Engineer: An aspartate on a loop of the target, an enterobacterial fimbrial protein, pairs with arginines from our nanobody's CDR3. Both chains are numbered sequentially, without an antibody numbering scheme.

The target is: MTVSFGQVQQGLIDGVSYKRTPIDYRLACTSVATNALKMSLSWSAVTFNGLSAIQTNRTNLGIAIYQDATRLSNGDSLNFNLLGAHPALYAVPVKPTGTMLSDAGAFSGAMTMTLNYQ

The starting nanobody is: QVQLQESGGGLVQAGGSLRLSCAASGTIYKIDSMGWYRQAPGKERELVAGIASDGSPLYADSVKGRFTISRDNAKNTVYLQMNSLKPEDTAVYYCAVTVRRSPSSRTRYKYWGQGTQVTVSS

Predicted starting complex, target first:
């Protein structure tokens, strides 16, 4: 699955709301033993402003992961019920406060989502 | 467990103001975020405003400049000051919190309030 930010203007990167993009994942589960599930999220991490972000191929440019308004850290888990609301996840570009990116260019990062029973 | 107590809803004229409050109680190691959601009839529940433990706010575009979220960490309470209210703001407003139960746990738990009605008459 791929999430795209489109064109990102580095002067607008705030790590909160600019280019806050839904992660429209789909769960297709069959033969589950229980609907009580846990979603674990992991990535190659960098720390900006004291908070975990997905490391990208660009120094000082990362991707913050949110559940609604909750900033997530590498390795966090979210409990949910398969038949209820699934975690609403968002990706947001982030950089260290006061940093100017000297070059324009494409950037990307990756996150692994693992489902387990609670 | 965590319990949420909401207050401050009601009926108000367009252009008026309301302040919603939501207090969290129970066994809590840390509240990672608190927020307000709303659901109007026939619509999906949407995030209105959220606030992280460091005080960083997030607002839906439809309420920016009119609503202000804040939290009192000593009281585990989140507030939503709603100014310049419009009939389109009419909805049931829900408080939600995301917590951790221990310092060693990476698991996040989300709890919801029962909702409070906000009605804005024209």
């Amino acid at each position: 699955m791929t999430v795209s930010f489109g064109q990102v203007q580095q002067g607008l990167i705030d790590g909160v709301s600019y280019k806050r993009t839904p992660i429209d994942y789909r769960l297709a589960c069959t033969s589950v033993a229980t609907n009580a599930l846990k979603m674990s999220l992991s990535w190659s991490a960098v720390t900006f402003n004291g908070l975990s972000a997905i490391q990208t191929n660009r120094t000082n440019l990362g991707i913050a992961i949110y559940q609604d308004a909750t900033r997530l850290s590498n390795g966090d888990s979210l409990n949910f019920n398969l038949l209820g609301a699934h975690p609403a996840l968002y990706a947001v570009p982030v950089k260290p406060t006061g940093t100017m990116l000297s070059d324009a260019g494409a950037f990307s990062g990756a996150m692994t989502m693992t489902l387990n029973y609670q | 467990q965590v319990q949420l107590q909401e207050s401050g809803g009601g009926l108000v004229q367009a252009g008026g103001s309301l302040r919603l409050s939501c207090a969290a109680s129970g066994t809590i190691y840390k509240i990672d975020s608190m927020g307000w959601y709303r659901q109007a009839p026939g619509k999906e529940r949407e995030l209105v405003a959220g606030i992280a433990s460091d005080g960083s706010p997030l607002y839906a575009d439809s309420v920016k400049g009119r609503f202000t979220i804040s939290r009192d960490n000593a009281k585990n309470t989140v507030y939503l000051q709603m100014n310049s209210l419009k009939p389109e703001d009419t909805a049931v407003y829900y408080c939600a919190v995301t917590v951790r139960r221990s310092p060693s746990s990476r698991t996040r738990y989300k709890y919801w309030g029962q909702g409070t009605q906000v009605t804005v008459s024209s």

Analyst: That aspartate is the target's Asp76. Every structure and change in binding we discuss is computed, not measured.

Engineer: Mutations are always in the nanobody, and the starting sequence is our working design. What about lysine 110 to valine? This CDR3 lysine forms a salt bridge with target Asp68.

Analyst: Predicted affinity falls, and no reliable pose emerges. Valine cannot pair with a carboxylate, though that alone may not explain the drop.

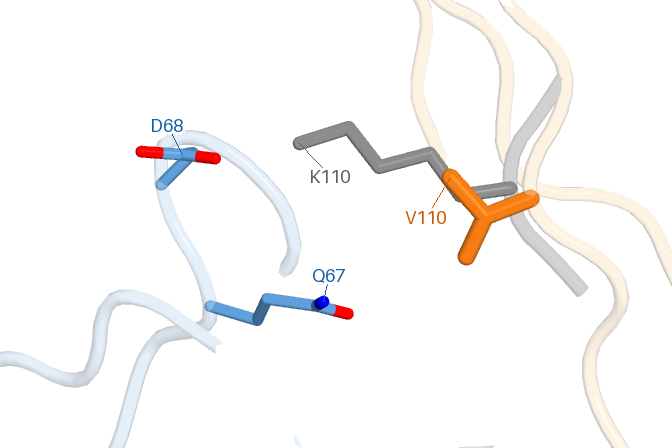
Lysine 110 to valine, overlaid on the earlier pose near target Gln67 and Asp68, with the old side chain gray, the new one orange and target residues blue. In every panel, a dashed line is a polar contact in that particular model; the text counts only contacts that most of the models share.

Engineer: And threonine 98 to serine, in CDR3? The threonine only grazes target Gln67 and Thr70.

Analyst: The candidate scores about level with the working design. Serine grazes the same residues, so the missing methyl group probably contributes little.

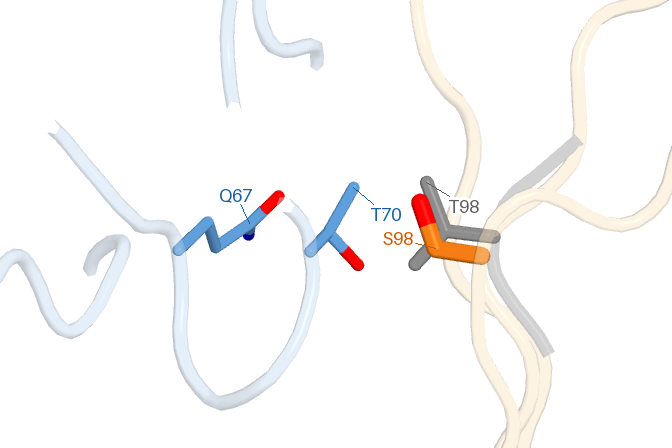
Threonine 98 to serine, beside target Gln67 and Thr70.

Engineer: Suppose we pair aspartate 32 to leucine with leucine 58 to threonine. Asp32 in CDR1 brushes target Thr70, while Leu58 in CDR2 rests against target Ser17, Arg20 and Ala69.

Analyst: That is predicted to weaken binding greatly, and the placement becomes uncertain. Threonine may be too short and polar to replace leucine's packing, but either mutation could be responsible.

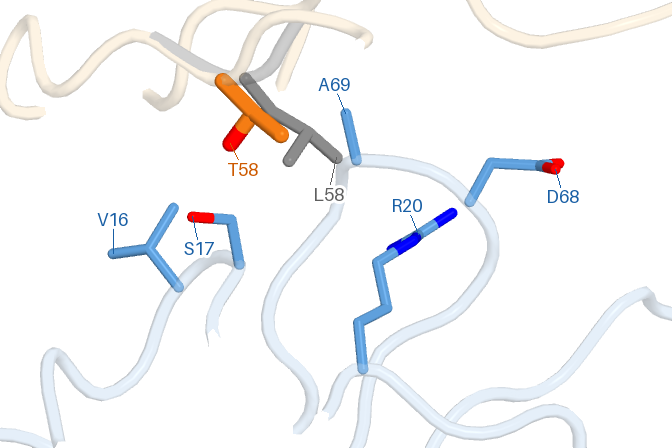
Leucine 58 to threonine, near target Ser17, Arg20 and Ala69.

Engineer: How about threonine 98 to proline with arginine 108 to glycine? Thr98 has those faint contacts. Arg108, also in CDR3, pairs with target Asp76, packs against Leu78 and hydrogen-bonds to Ser77, backbone to backbone.

Analyst: It scores below the working design, without a dependable pose. Glycine removes the side chain and proline constrains the backbone, so either could unsettle CDR3.

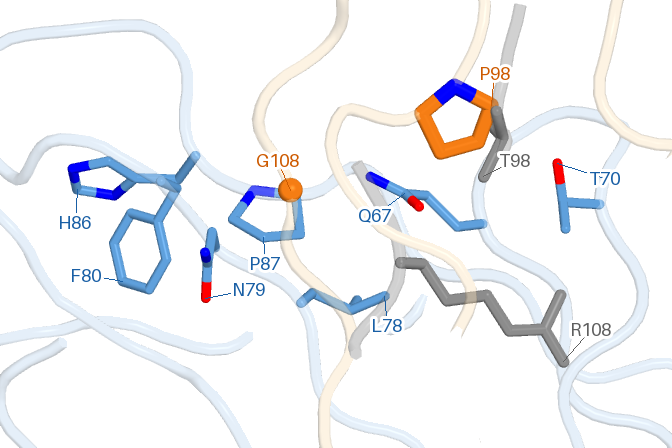
Arginine 108 to glycine and threonine 98 to proline, overlaid on the earlier pose near target Gln67, Thr70 and Leu78.

Engineer: What does lysine 110 to isoleucine do at the salt bridge with target Asp68?

Analyst: Predicted affinity hardly moves. Isoleucine packs against target Gln67 and Pro87 and makes a backbone hydrogen bond with Asn79. These may offset the lost charge pair, so the bridge looks replaceable, although valine does not manage it. We keep lysine.

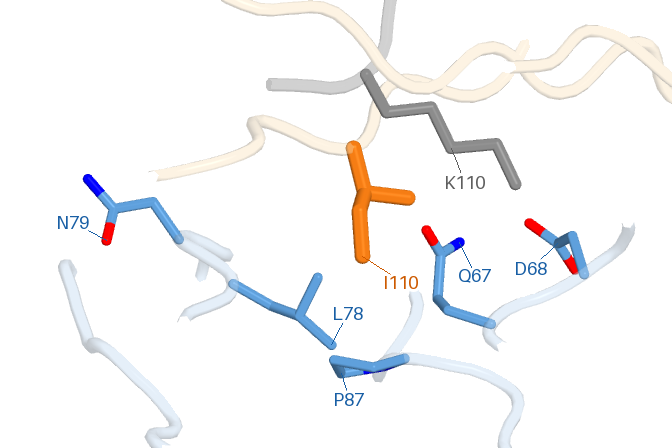
Lysine 110 to isoleucine, near target Gln67, Asp68, Asn79 and Pro87.

Engineer: Then arginine 108 to tyrosine, where the arginine meets target Asp76, Ser77 and Leu78?

Analyst: Predicted affinity rises, and this becomes the working design. Tyrosine lies against target Thr70, Leu72, Asp76 and Leu78, with backbone hydrogen bonds to Ser77 and Asn79. Nanobody Thr107 also gains a hydrogen bond to target Lys38. Covering this partly hydrophobic patch seems worth more than the salt bridge given up.

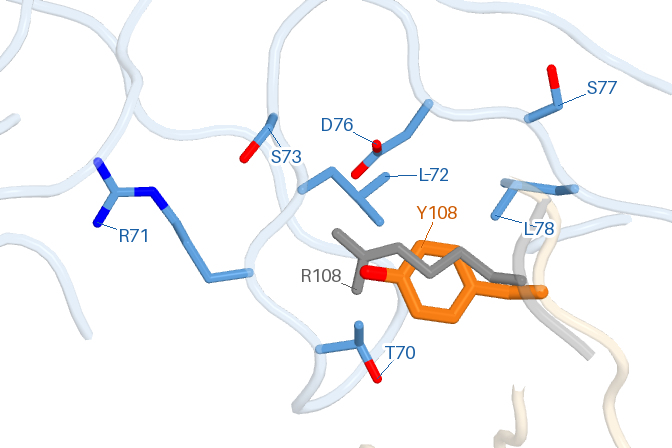
Arginine 108 to tyrosine, among target Thr70, Leu72, Asp76 and Leu78.

Engineer: In CDR2, Ala52 only just reaches target Ala69. What about alanine 52 to serine?

Analyst: Predicted binding is essentially unchanged, so alanine stays. Serine makes the same marginal contact, and its hydroxyl apparently finds no target partner.

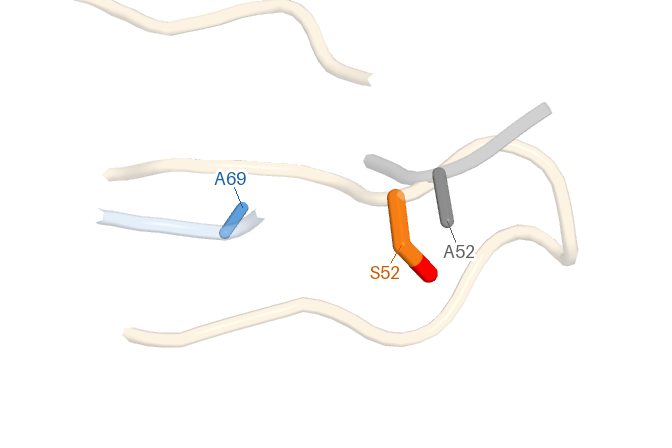
Alanine 52 to serine, beside target Ala69.

Engineer: And leucine 58 to asparagine? The leucine now packs against target Arg20.

Analyst: Predicted affinity falls sharply, leaving no trustworthy pose. Asparagine is similar in size but polar, which suggests that this position needs a hydrophobic surface, perhaps to lie along the arginine's aliphatic stem.

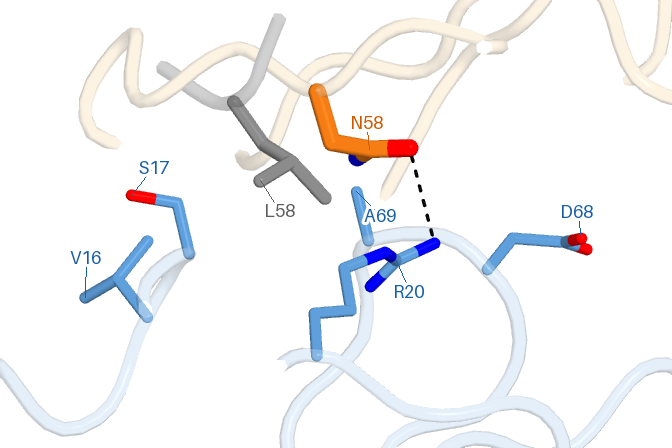
Leucine 58 to asparagine, near target Arg20 and Ala69.

Engineer: What happens with threonine 98 to valine, at that light contact with target Gln67 and Thr70?

Analyst: It is predicted to strengthen binding, and we carry it forward. Valine packs against both residues, although nanobody Tyr37 loses its packing on target Asp68. Swapping hydroxyl for methyl preserves the branched shape and probably gives a snugger nonpolar contact.

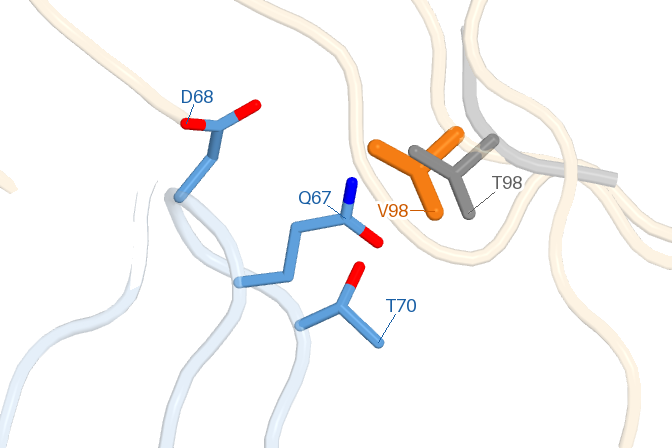
Threonine 98 to valine, near target Gln67, Asp68 and Thr70.

Engineer: Take arginine 106 to leucine with tyrosine 108 to phenylalanine. Arg106 in CDR3 pairs with target Asp76 and hydrogen-bonds to the backbones of Asn74 and Ser77. Tyr108 covers the patch around target Leu78.

Analyst: The pair scores far below the working design. Phenylalanine keeps tyrosine's contacts, whereas leucine retains only the backbone bond to Ser77. Nanobody Arg100 picks up a salt bridge to Asp76, evidently without making up the difference. Losing Arg106 is the likelier cause, though neither mutation is isolated.

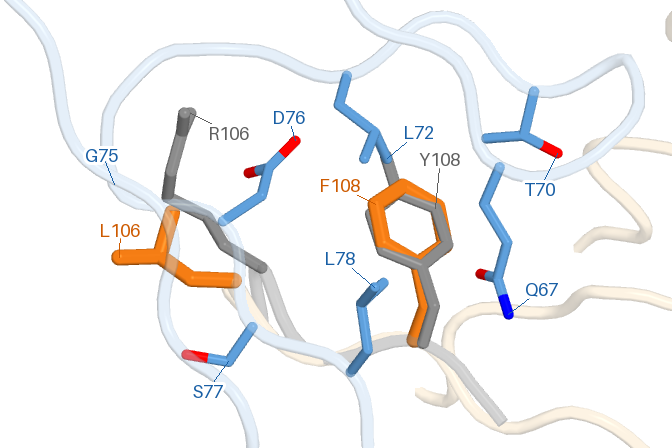
Arginine 106 to leucine and tyrosine 108 to phenylalanine, near target Asp76, Ser77 and Leu78.

Engineer: Ser33 in CDR1 sits against target Ala69 and Thr70 and hydrogen-bonds to the latter. How does serine 33 to glutamine fare?

Analyst: Predicted affinity drops steeply, and the complex has no well-defined pose. Glutamine can form hydrogen bonds too, but it may be too long for such a close approach.

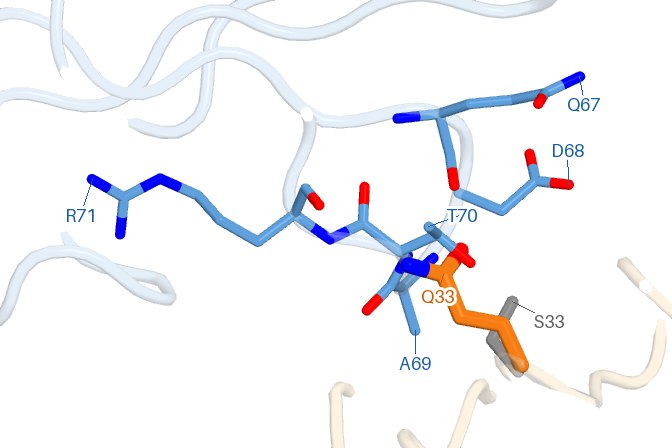
Serine 33 to glutamine, overlaid on the earlier pose near target Ala69 and Thr70.

Engineer: And serine 33 to glutamate, against the same target residues?

Analyst: This is also predicted to weaken binding greatly. Glutamate hydrogen-bonds to Thr70 and to the backbones of Ala69 and Thr70, but nanobody Asp32, Val98 and Trp112 lose packing contacts. Since neutral glutamine also fares badly, length is a likelier shared problem than charge.

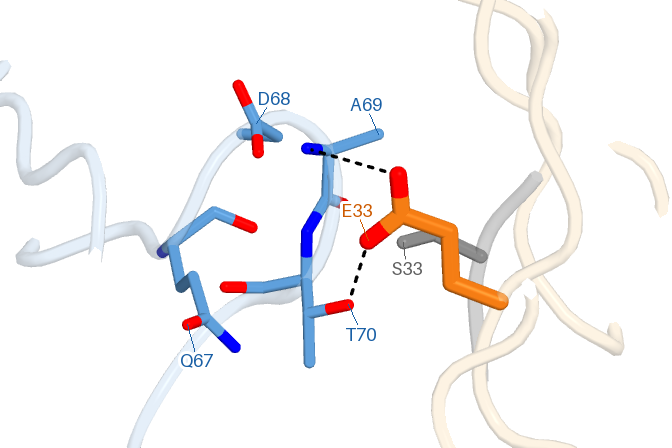
Serine 33 to glutamate, beside target Ala69 and Thr70.

Engineer: What about alanine 52 to proline, at the slight contact with target Ala69?

Analyst: It scores about the same, and we leave it aside. Proline still only skims Ala69. Some packing disappears elsewhere, and the contacts don't explain why that costs so little.

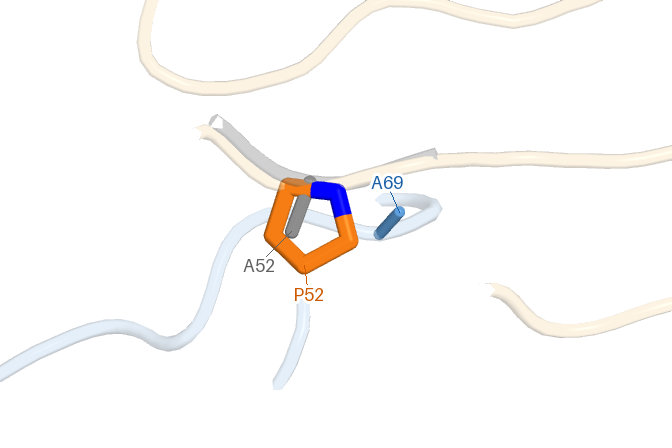
Alanine 52 to proline, beside target Ala69.

Engineer: Now combine alanine 52 to asparagine with tyrosine 108 to leucine. The alanine skims target Ala69, and the tyrosine spans target Thr70, Leu72, Asp76 and Leu78.

Analyst: Predicted affinity rises substantially, and both mutations enter the working design. Asn52 packs against target Arg71 and hydrogen-bonds to its backbone. Leu108 covers less, keeping Asp76, Leu78 and the backbone bond to Ser77. The nanobody's framework residues Tyr37 and Leu47 gain packing on target Asp68, and its Asp54 reaches target Leu51. The smaller leucine may let the nanobody settle where asparagine can reach, but the credit belongs to the pair.

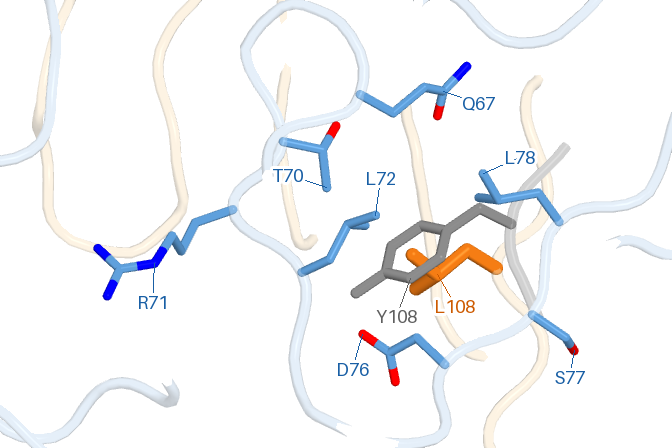
Tyrosine 108 to leucine, near target Thr70, Leu72, Asp76 and Leu78.

Engineer: Leu58 now lies against target Arg20 and Ala69. What does leucine 58 to isoleucine do?

Analyst: Predicted affinity holds steady, and leucine stays. Isoleucine keeps both contacts and adds target Val16, consistent with a position that wants hydrophobic bulk but accepts different branching.

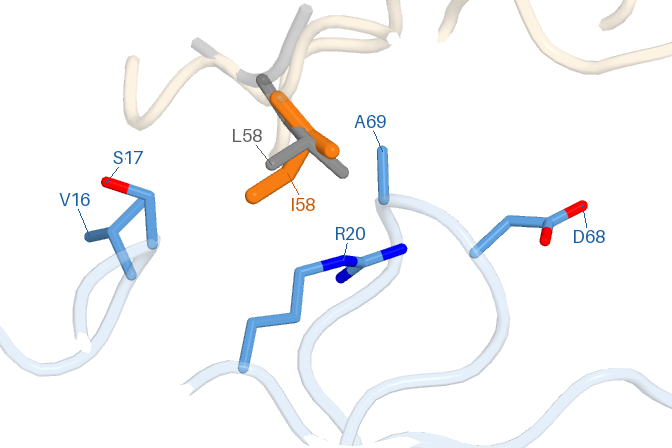
Leucine 58 to isoleucine, near target Val16, Arg20 and Ala69.

Engineer: And arginine 100 to serine? In the working design, this CDR3 arginine forms a salt bridge with target Asp76.

Analyst: The candidate scores below the working design. Serine has no lasting target contact, nanobody Thr107 loses its hydrogen bond to target Ser77, and Leu108 comes away from Asp76. The arginine probably helps hold this part of CDR3 in place.

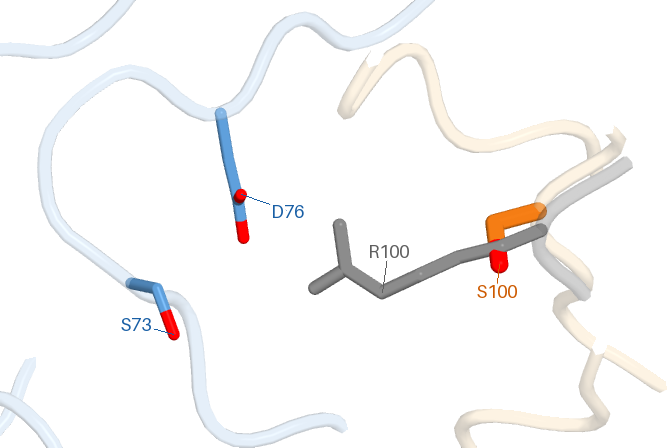
Arginine 100 to serine, near target Ser73 and Asp76.

Engineer: Consider serine 56 to alanine with leucine 108 to phenylalanine. Ser56 in CDR2 touches target Val16, and Leu108 meets target Asp76, Ser77 and Leu78.

Analyst: Together they are predicted to weaken binding markedly. Alanine loses hold of Val16. Phenylalanine restores the broad contacts tyrosine had, but nanobody Asn52 parts from target Arg71, and Leu47 from Asp68. The ring may favor the earlier seating at Asn52's expense, although the change at 56 could also matter.

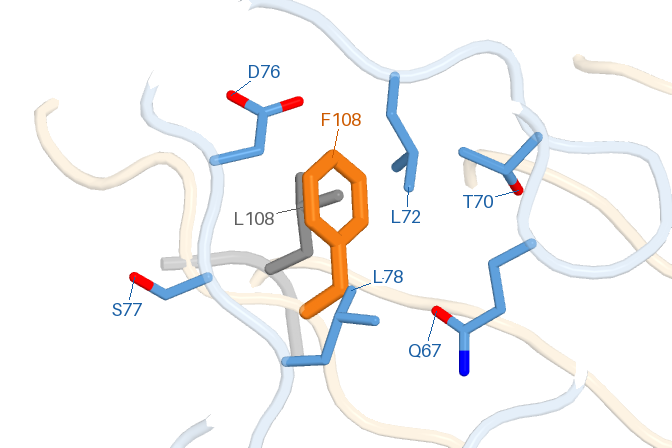
Leucine 108 to phenylalanine, among target Thr70, Leu72, Asp76 and Leu78.

Engineer: What about asparagine 52 to phenylalanine with leucine 108 to arginine? Asn52 holds target Arg71, and Leu108 sits against target Asp76 and Leu78.

Analyst: Predicted affinity falls a long way, with no convincing pose. Phenylalanine cannot make asparagine's side-chain hydrogen bond and may crowd the target loop, while arginine returns a charge to a partly hydrophobic patch. Their effects cannot be separated.

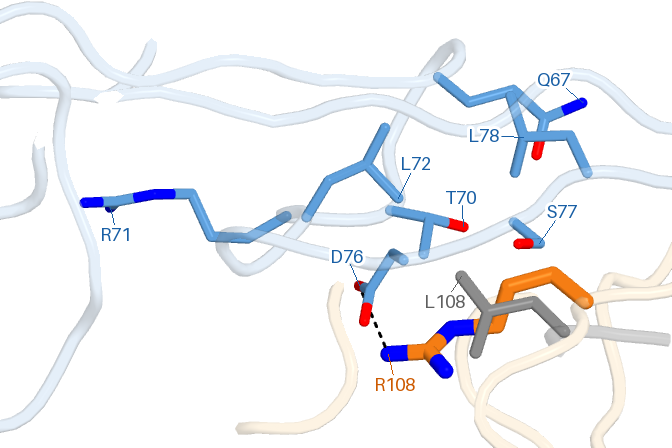
Leucine 108 to arginine, near target Asp76, Ser77 and Leu78.

Engineer: Which design comes out best overall?

Analyst: The one carrying Asn52, Val98 and Leu108. It scores far above the start, with a confidently predicted interface.

Its sequence is: QVQLQESGGGLVQAGGSLRLSCAASGTIYKIDSMGWYRQAPGKERELVAGINSDGSPLYADSVKGRFTISRDNAKNTVYLQMNSLKPEDTAVYYCAVVVRRSPSSRTLYKYWGQGTQVTVSS

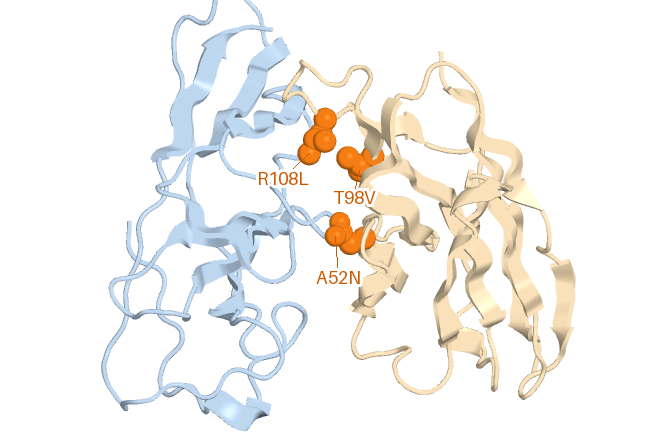
The whole final complex, with the target pale blue, the nanobody pale orange and side chains that differ from the start as orange spheres.

Engineer: So what does this target want from a binder?

Analyst: The predictions favor a binder that follows the target from Asp68 to Leu78. Target Asp76 suits arginines at nanobody positions 100 and 106, while 106 and 108 pair with the backbone of target Ser77. Position 108 favors hydrophobic packing on target Leu78, best as leucine together with Asn52, which reaches the backbone of target Arg71.

In the nanobody, position 33 favors a small hydrogen-bonding serine against target Thr70, and 58 favors leucine or isoleucine against target Arg20 and Ala69. Valine is preferred at 98, although its direct packing fades in the final pose. Nanobody Tyr37, Leu47 and Lys110 surround target Asp68, though isoleucine is tolerated at 110.

The predictions argue against long side chains at 33, polar ones at 58, valine at 110 and removing the arginines at 100 or 106, the latter judged only from a paired mutation. Extra contacts alone, as with Glu33, do not ensure stronger predicted binding.